# Substitutions in a nanobody against an archaeal MoaD family protein

The target was a MoaD family protein from Archaea, one of a group of small sulfur carriers with a ubiquitin-like fold.

Target sequence: MVSIRFSSALNNITRTRSTSIDLGDTTVKSLFDRLTTEYGEEFERRLLHDGEVRRFVNVYVNGEDIRHLSGLATEITDADEISILPAVSGG

The starting binder was a nanobody (VHH): QWQLVESGGGLVQAGGSLRLSCTASGFTVSTTDMGWYRQTAGNEREWVAFIYDFGGLDYADSVKGRFTISRDNAKNTVYLQMNSLKPEDTAVYYCAAGGPDRPGISWGQGTPVTVSS

Predicted starting complex, target first:
Amino acid sequence: MVSIRFSSALNNITRTRSTSIDLGDTTVKSLFDRLTTEYGEEFERRLLHDGEVRRFVNVYVNGEDIRHLSGLATEITDADEISILPAVSGG
Amino acid sequence: QWQLVESGGGLVQAGGSLRLSCTASGFTVSTTDMGWYRQTAGNEREWVAFIYDFGGLDYADSVKGRFTISRDNAKNTVYLQMNSLKPEDTAVYYCAAGGPDRPGISWGQGTPVTVSS
């Protein structure tokens, strides 16, 4: 199961700081589609604008910013940890 | 071109209030993710509050309940109302804007805020 940690800003939507989802091998985009099904359109709207991650949101796979990987197409497995955090320091 | 001009900073006593303003030109704040960051000497800028194009809000834990971000679309301006100020809030406050059609975050020049005990 892939492990996902949410920023405190998402708690109003997710009602949790973390969750685990069994998706098999997938991408960050497919994970977000699944999470949107679980938490509703408000979840997606908070993270994405026009299909891209918002500038004020950072997404990490095992501590690495996906902007340094393949973005939303970054491949993930059941062993991976995903964190969704505000952009705590500007570039 | 996108420009952001902050104002409203200054010296204030602990427990006091200030309202920062950020007037945008070259784009419309109501369709743009907007926010405030702050920075102390020798440290990275840290986020304070965001207002997203759809109206959603985020606050850093350290300011939640004391600071309020808002916007006035007619004036193309974003505000940060800072109440119950603490000496730890002393920083240069930067307005920030981000959108999908531009790389990175656009910054204003900064407005200094000093909170004395």

The site on the target included a helical stretch carrying E42, R45 and R46, a loop running through H49, E52, R54, R55 and F56, and the segment from P86 to S89, with S8 and A9 alongside. It thus offered several arginines next to an aromatic ring. The nanobody met it with its three variable loops (CDR1, CDR2 and CDR3) and part of its framework. Numbering is sequential along each chain and follows no antibody scheme.

All structures and binding outcomes described here were computed by a structure prediction model, and none was measured. Each candidate was made from the best design so far, called the template, and compared with it.

## D58E

The substitution D58E in CDR2 left predicted binding essentially unchanged. The aspartate had rested against target A9 and formed a salt bridge with target R46, and the glutamate did both as well. The long, flexible arginine could probably accommodate an acid with one more methylene group. The starting design remained the template.

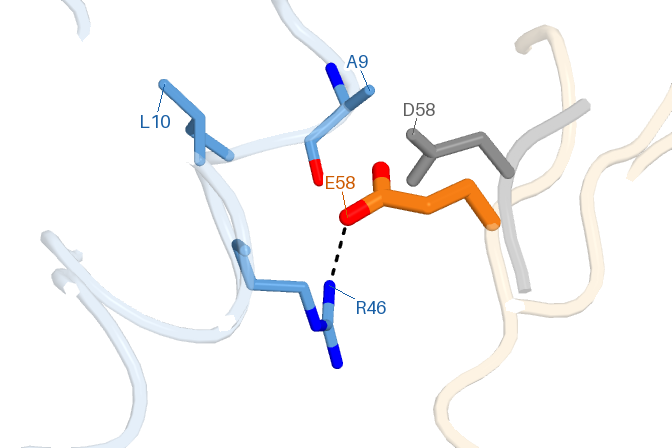
D58E near target A9, L10 and R46, with the old side chain gray, the new one orange and target residues blue. Here and below, any dashes link polar atoms that lie close in one sampled model; the description keeps to bonds found in a majority of the models.

## M34V and G98E

Pairing M34V in CDR1 with G98E in CDR3 was computed to be strongly unfavorable, and neither was kept. In the template, binder M34 had only grazed target F56, while binder G98 lay lightly against target R55 and F56. The candidate could not be placed reliably on the target, so there were no new contacts to interpret, and either substitution could have been responsible.

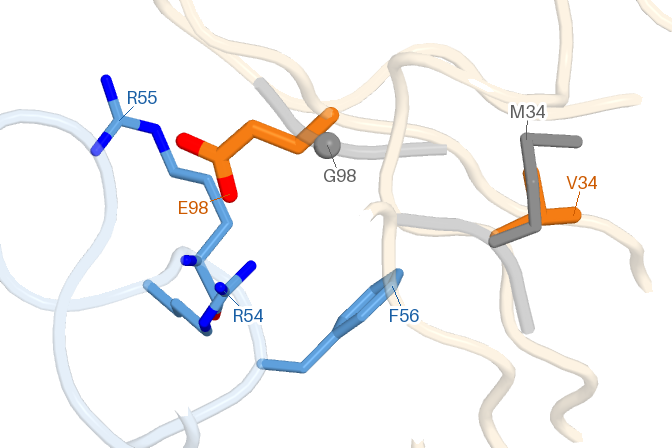
G98E and M34V laid onto the template's pose, beside target R54, R55 and F56.

## Y52E

With Y52E in CDR2, predicted binding was greatly reduced, and the template stood. The tyrosine had lain against target R46 and R54, whereas the glutamate version gave no dependable complex. An acid between two arginines may look attractive, but an aromatic ring offers a broad face to their flat guanidinium groups and aliphatic stems. Charge apparently could not replace that surface.

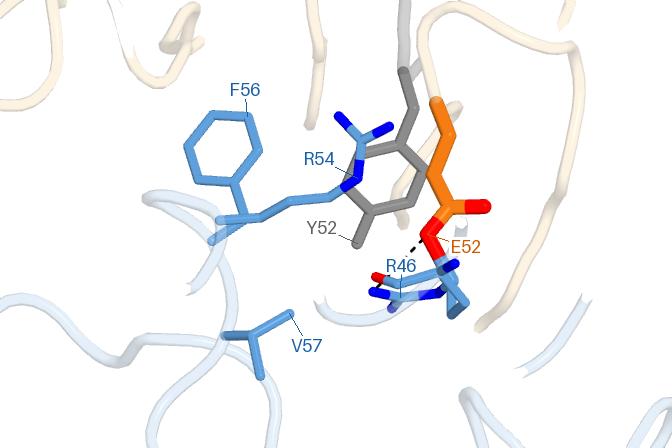
Y52E among target R46, R54, F56 and V57.

## Y52Q and G98V

The candidate carrying Y52Q in CDR2 and G98V in CDR3 was computed to be very unfavorable and was set aside. Its position on the target was uncertain. Glutamine removed the ring that had met target R46 and R54, and valine added a branched side chain near target R55 and F56. The result was consistent with a need for the ring, although the two effects could not be separated.

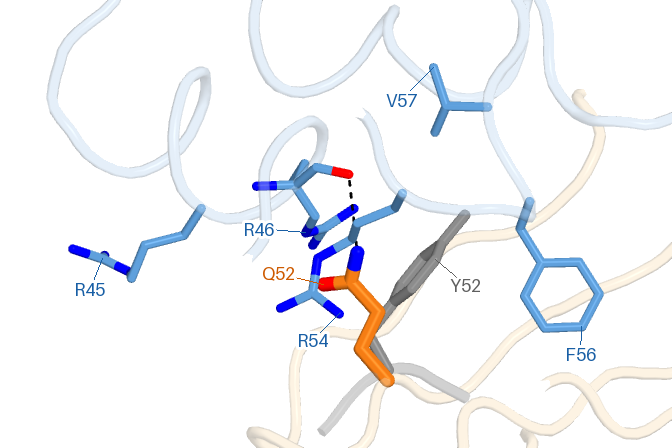
Y52Q with target R45, R46, R54, F56 and V57.

## P100V

Predicted binding was improved by P100V in CDR3. Proline had touched target H49, while valine reached both H49 and E52 of the target. Elsewhere, binder F50 gained contact with target P86, and binder D61 lost its hydrogen bond to target S8. The branched side chain may have covered this edge of the target loop better, perhaps helped by a backbone freed from the proline ring. This candidate became the template.

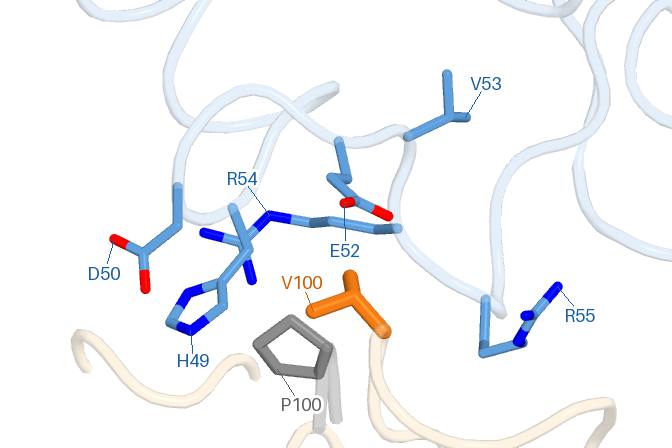
P100V beside the target loop, including H49, E52 and R55.

## G98D

Introducing G98D in CDR3 reduced predicted binding, so glycine stayed. The aspartate made fuller contact with target R55 than glycine had. However, binder V100 lost its contacts with target H49 and E52, and the backbone hydrogen bond between binder R102 and target R55 disappeared. Making room for a side chain seems to have displaced the rest of the loop, at a cost greater than the local gain.

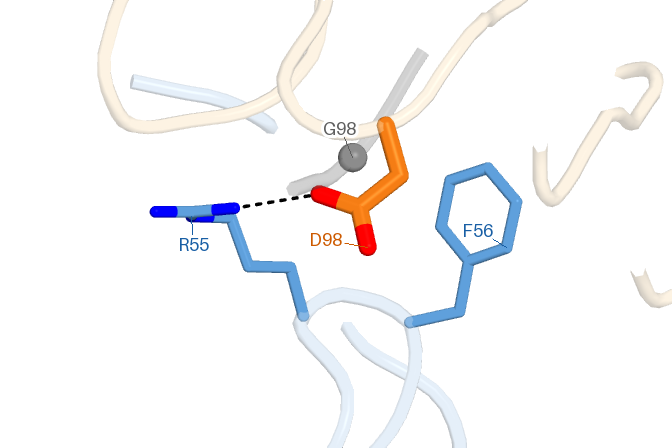
G98D next to target R55 and F56.

## F50V and G104A

Together, F50V in CDR2 and G104A in CDR3 were computed to be unfavorable and were not retained. Binder F50 had spanned target F56 and P86, but the smaller valine reached only F56. Alanine at 104, like glycine, just brushed target R55. In the framework, E44 gained contact with target S89 as W107 lost it. Reduced hydrophobic coverage at position 50 was a plausible cause, though neither substitution was tried alone.

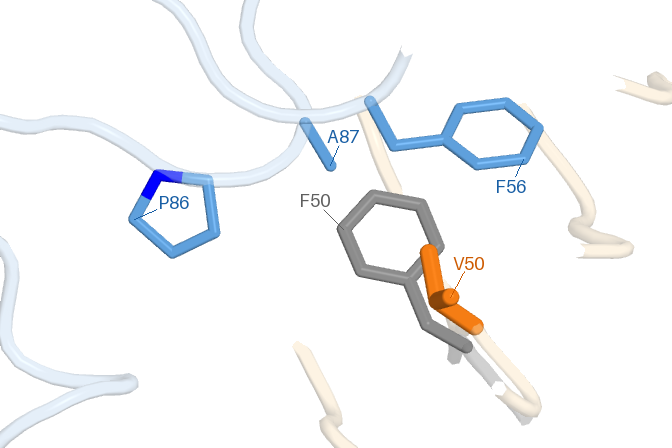
F50V facing target F56, P86 and A87.

## D33L, F54G and V100E

Predicted binding was sharply reduced by the combination of D33L in CDR1, F54G in CDR2 and V100E in CDR3. No trustworthy arrangement of the complex emerged, and the template was kept.

Each substitution altered a residue at the interface. Binder D33 had touched target R54 and F56 and formed a salt bridge with that arginine, which leucine cannot do. Binder F54 had leaned on target R45 and R54 with a ring that glycine lacks. Binder V100 had met target H49 and E52, where a new acid might be repelled by the glutamate. Any of these could have contributed.

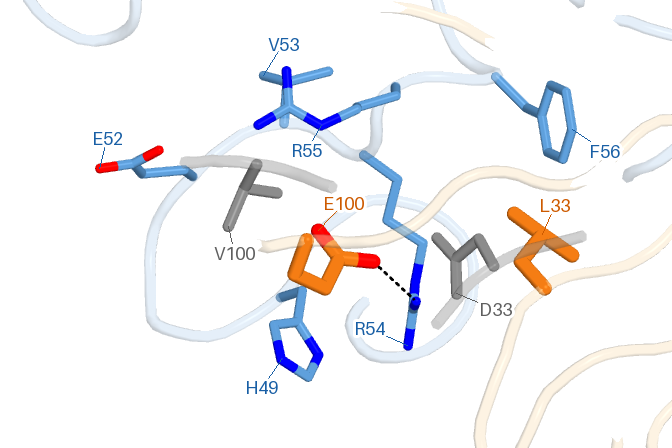
V100E and D33L along the target loop containing H49, E52, R54 and F56.

## G98E

On its own, G98E in CDR3 was computed to be strongly unfavorable and was discarded. Glycine had skimmed target R55 and F56, while the glutamate candidate had no well-defined binding position. This suggested that G98E could have sufficed for the earlier result with M34V, although the template had since changed. As with aspartate, the nearby positive charge apparently did not make up for the loss of glycine.

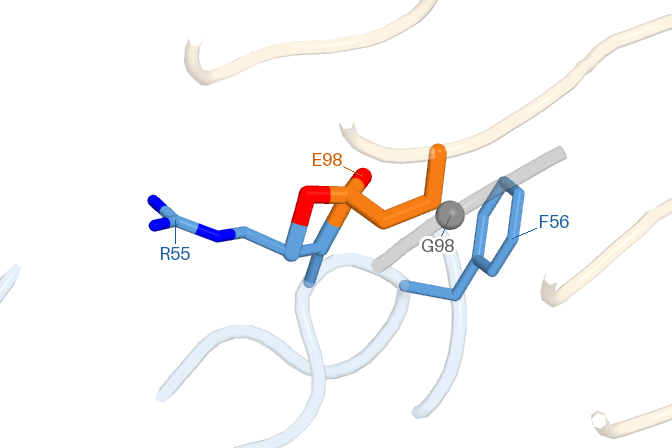
G98E beside target R55 and F56.

## D53E and G99S

The pair D53E in CDR2 and G99S in CDR3 was computed to be favorable. Glutamate kept the salt bridge to target R54 and rested against target H49, where aspartate had made a hydrogen bond. Binder position 99 went from a marginal contact with target R55 to a backbone hydrogen bond, and binder D61 regained its bond to target S8.

Serine may have steadied CDR3 in a suitable shape, or the longer acid may have fitted better. Their shares were unknown, and both passed into the new template.

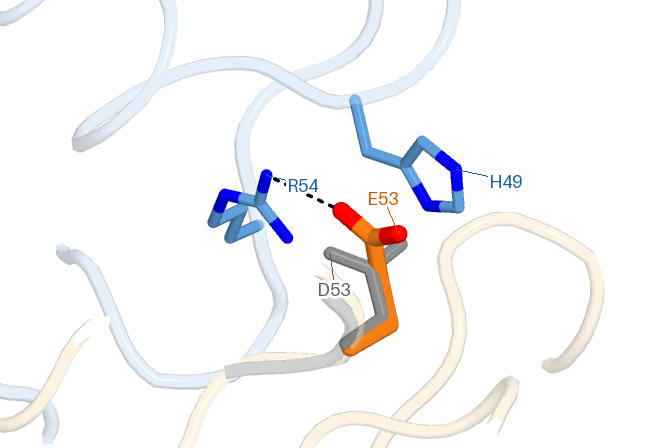
D53E with target H49 and R54.

## F54A and I105L

When F54A in CDR2 was combined with I105L in CDR3, predicted binding was greatly reduced, and both were dropped. The modelled complex was too uncertain to read. Alanine removed the ring that had covered target R45 and R54, while leucine moved the branch point of a side chain that had sat against target F56. Losing the ring was the larger chemical change, but even an isomer can fit a snug contact poorly.

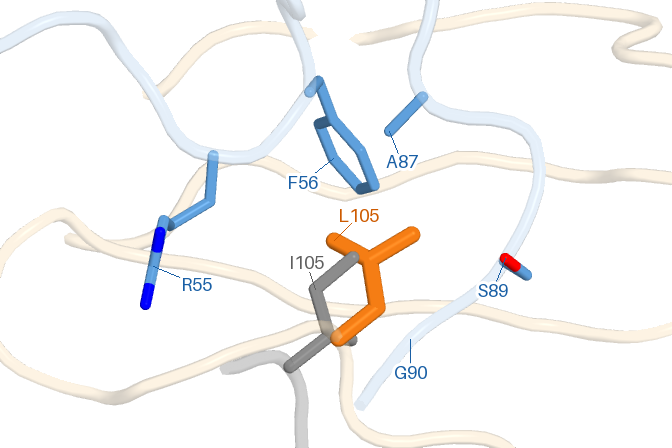
I105L near target R55, F56, A87, S89 and G90.

## V100S

The CDR3 substitution V100S reduced predicted binding. In the template, valine had contacted target H49 and E52 and made a backbone hydrogen bond to target R55. Serine retained only the contact with E52. A small polar side chain probably offered too little surface to hold this part of the loop in place, and valine was kept.

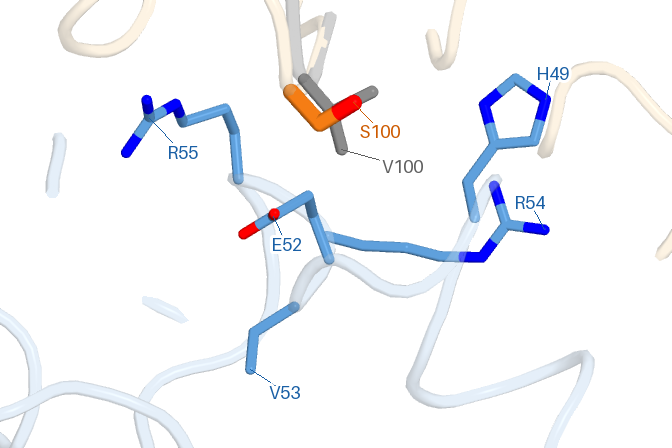
V100S alongside target H49, E52, V53, R54 and R55.

## F54Y, L57I and D101S

A candidate with F54Y and L57I in CDR2 and D101S in CDR3 showed improved predicted binding and became the template. Tyrosine preserved the phenylalanine's contacts with target R45 and R54, added contact with target E42, and formed hydrogen bonds to target E42 and R46. Its hydroxyl can both donate and accept, which suits a helix bearing opposite charges.

Binder position 57 went from no lasting contact to a faint one with target R46, and position 101 had no lasting contact before or after. Tyrosine offered the most visible explanation, but indirect effects of the other two substitutions could not be excluded.

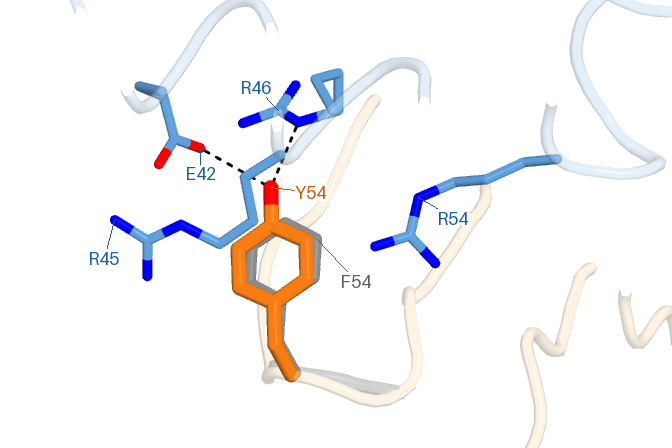
F54Y among target E42, R45, R46 and R54.

## E53D, I57L and V100P

Restoring three starting residues, through E53D and I57L in CDR2 and V100P in CDR3, was computed to be unfavorable. Aspartate kept the salt bridge to target R54 and again hydrogen-bonded to target H49. Leucine lost the faint contact with target R46, and proline matched valine's contacts with target H49, E52 and R55. Binder Y54 settled against target R46, while binder F50 parted from target P86. These modest shifts did not clearly explain the outcome. The template stayed as it was.

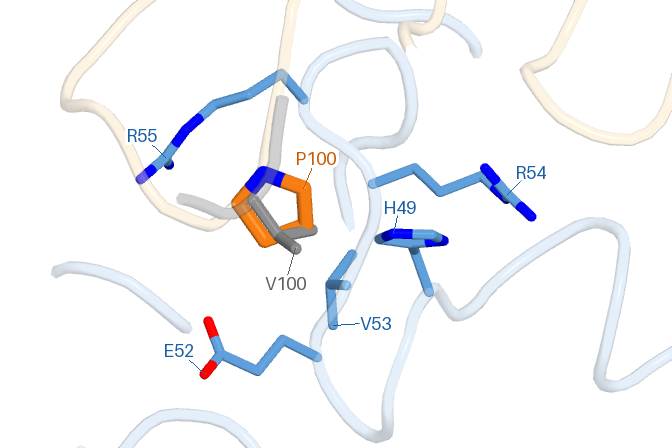
V100P beside target H49, E52, V53, R54 and R55.

## E53D, Y54K and A96I

Predicted binding was much reduced with E53D and Y54K in CDR2 and A96I in CDR3, and none was carried forward. Aspartate again bonded to target H49 and R54. Lysine made no persistent contact, giving up all that tyrosine had done at target E42, R45, R46 and R54, perhaps because the arginines repelled it. Isoleucine touched target F56 as alanine had, but binder Y37 lost its contact with that ring, which hinted at crowding. The loss could not be assigned to one substitution.

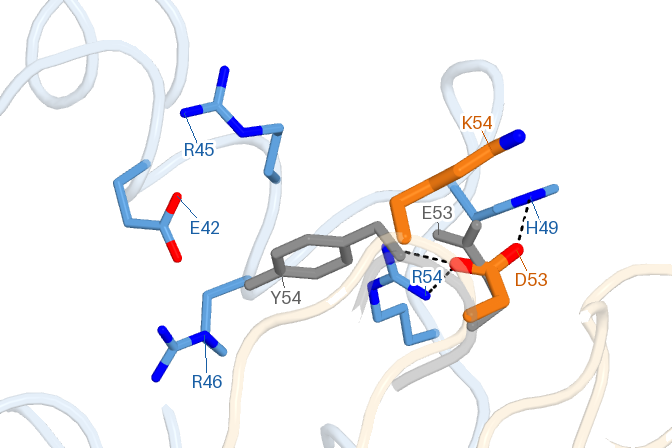
Y54K and E53D with target E42, R45, R46, H49 and R54.

## G98L

The substitution G98L in CDR3 was computed to be highly unfavorable and was not adopted. Glycine had sat at the margin of target R55 and F56, and with leucine the nanobody found no reliable placement. Since leucine is uncharged, the difficulty with acids here probably went beyond charge, to size or backbone shape.

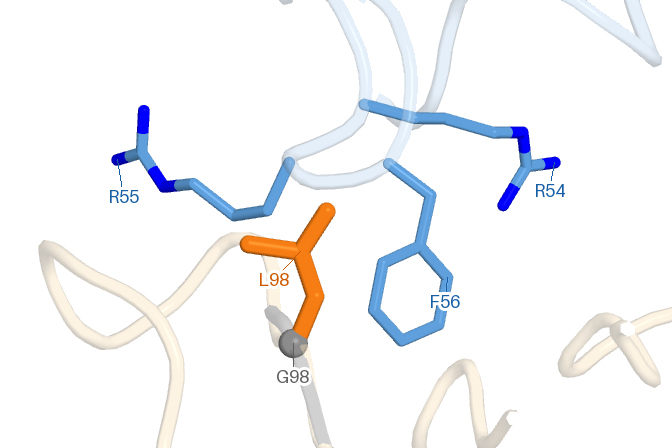
G98L laid onto the template's pose, near target R54, R55 and F56.

## G98W

With G98W in CDR3, predicted binding was greatly reduced, leaving the template in place. Where glycine had only grazed target R55 and F56, tryptophan pressed against target R54 and R55. Meanwhile binder S99, V100 and R102 all lost their backbone hydrogen bonds to target R55. As with aspartate, a new side-chain contact appeared to come at the expense of the surrounding loop's fit.

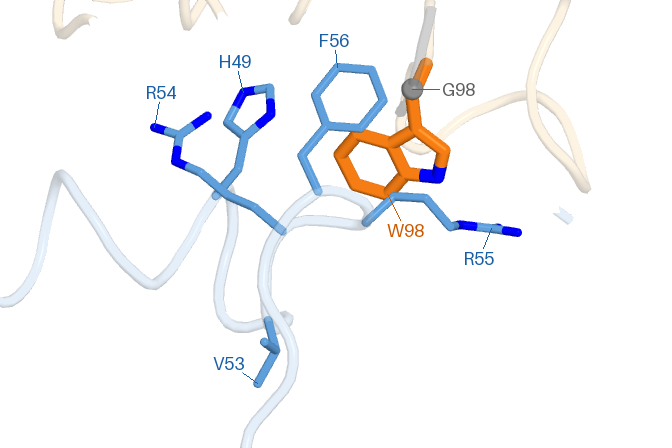
G98W with target H49, V53, R54, R55 and F56.

## The final design: D53E, F54Y, L57I, G99S, P100V and D101S

The best design overall was the candidate that introduced F54Y, L57I and D101S, having inherited P100V, D53E and G99S. Its predicted binding was greatly improved over the start, and its interface was modelled with confidence.

Final sequence: QWQLVESGGGLVQAGGSLRLSCTASGFTVSTTDMGWYRQTAGNEREWVAFIYEYGGIDYADSVKGRFTISRDNAKNTVYLQMNSLKPEDTAVYYCAAGSVSRPGISWGQGTPVTVSS

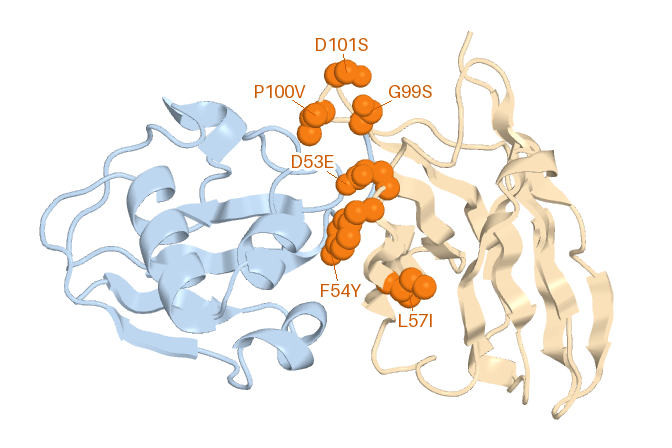
The whole final complex, with the target pale blue, the binder pale orange and side chains that differ from the start as orange spheres.

## What this target wants from a binder

Around the target's arginines, the predictions favored acids and aromatic rings together. Binder D33 and E53 paired with target R54, and either acid at binder position 58 paired with target R46. Binder Y52 and Y54 supplied flat surfaces for the arginines, with Y54 also hydrogen-bonding to the helix.

Around target F56, the favored design kept a largely hydrophobic cradle of binder Y37, F50, A96 and I105, with binder W47 and F50 covering target P86. In CDR3, the predictions favored glycine at 98, valine over proline or serine at 100, and a shape that let S99, V100 and R102 make backbone hydrogen bonds to target R55.

The predictions argued most consistently against a side chain at binder position 98, whether acidic, aliphatic or aromatic. They also disfavored every candidate that removed a ring from binder position 50, 52 or 54, although only Y52E tested such a loss alone.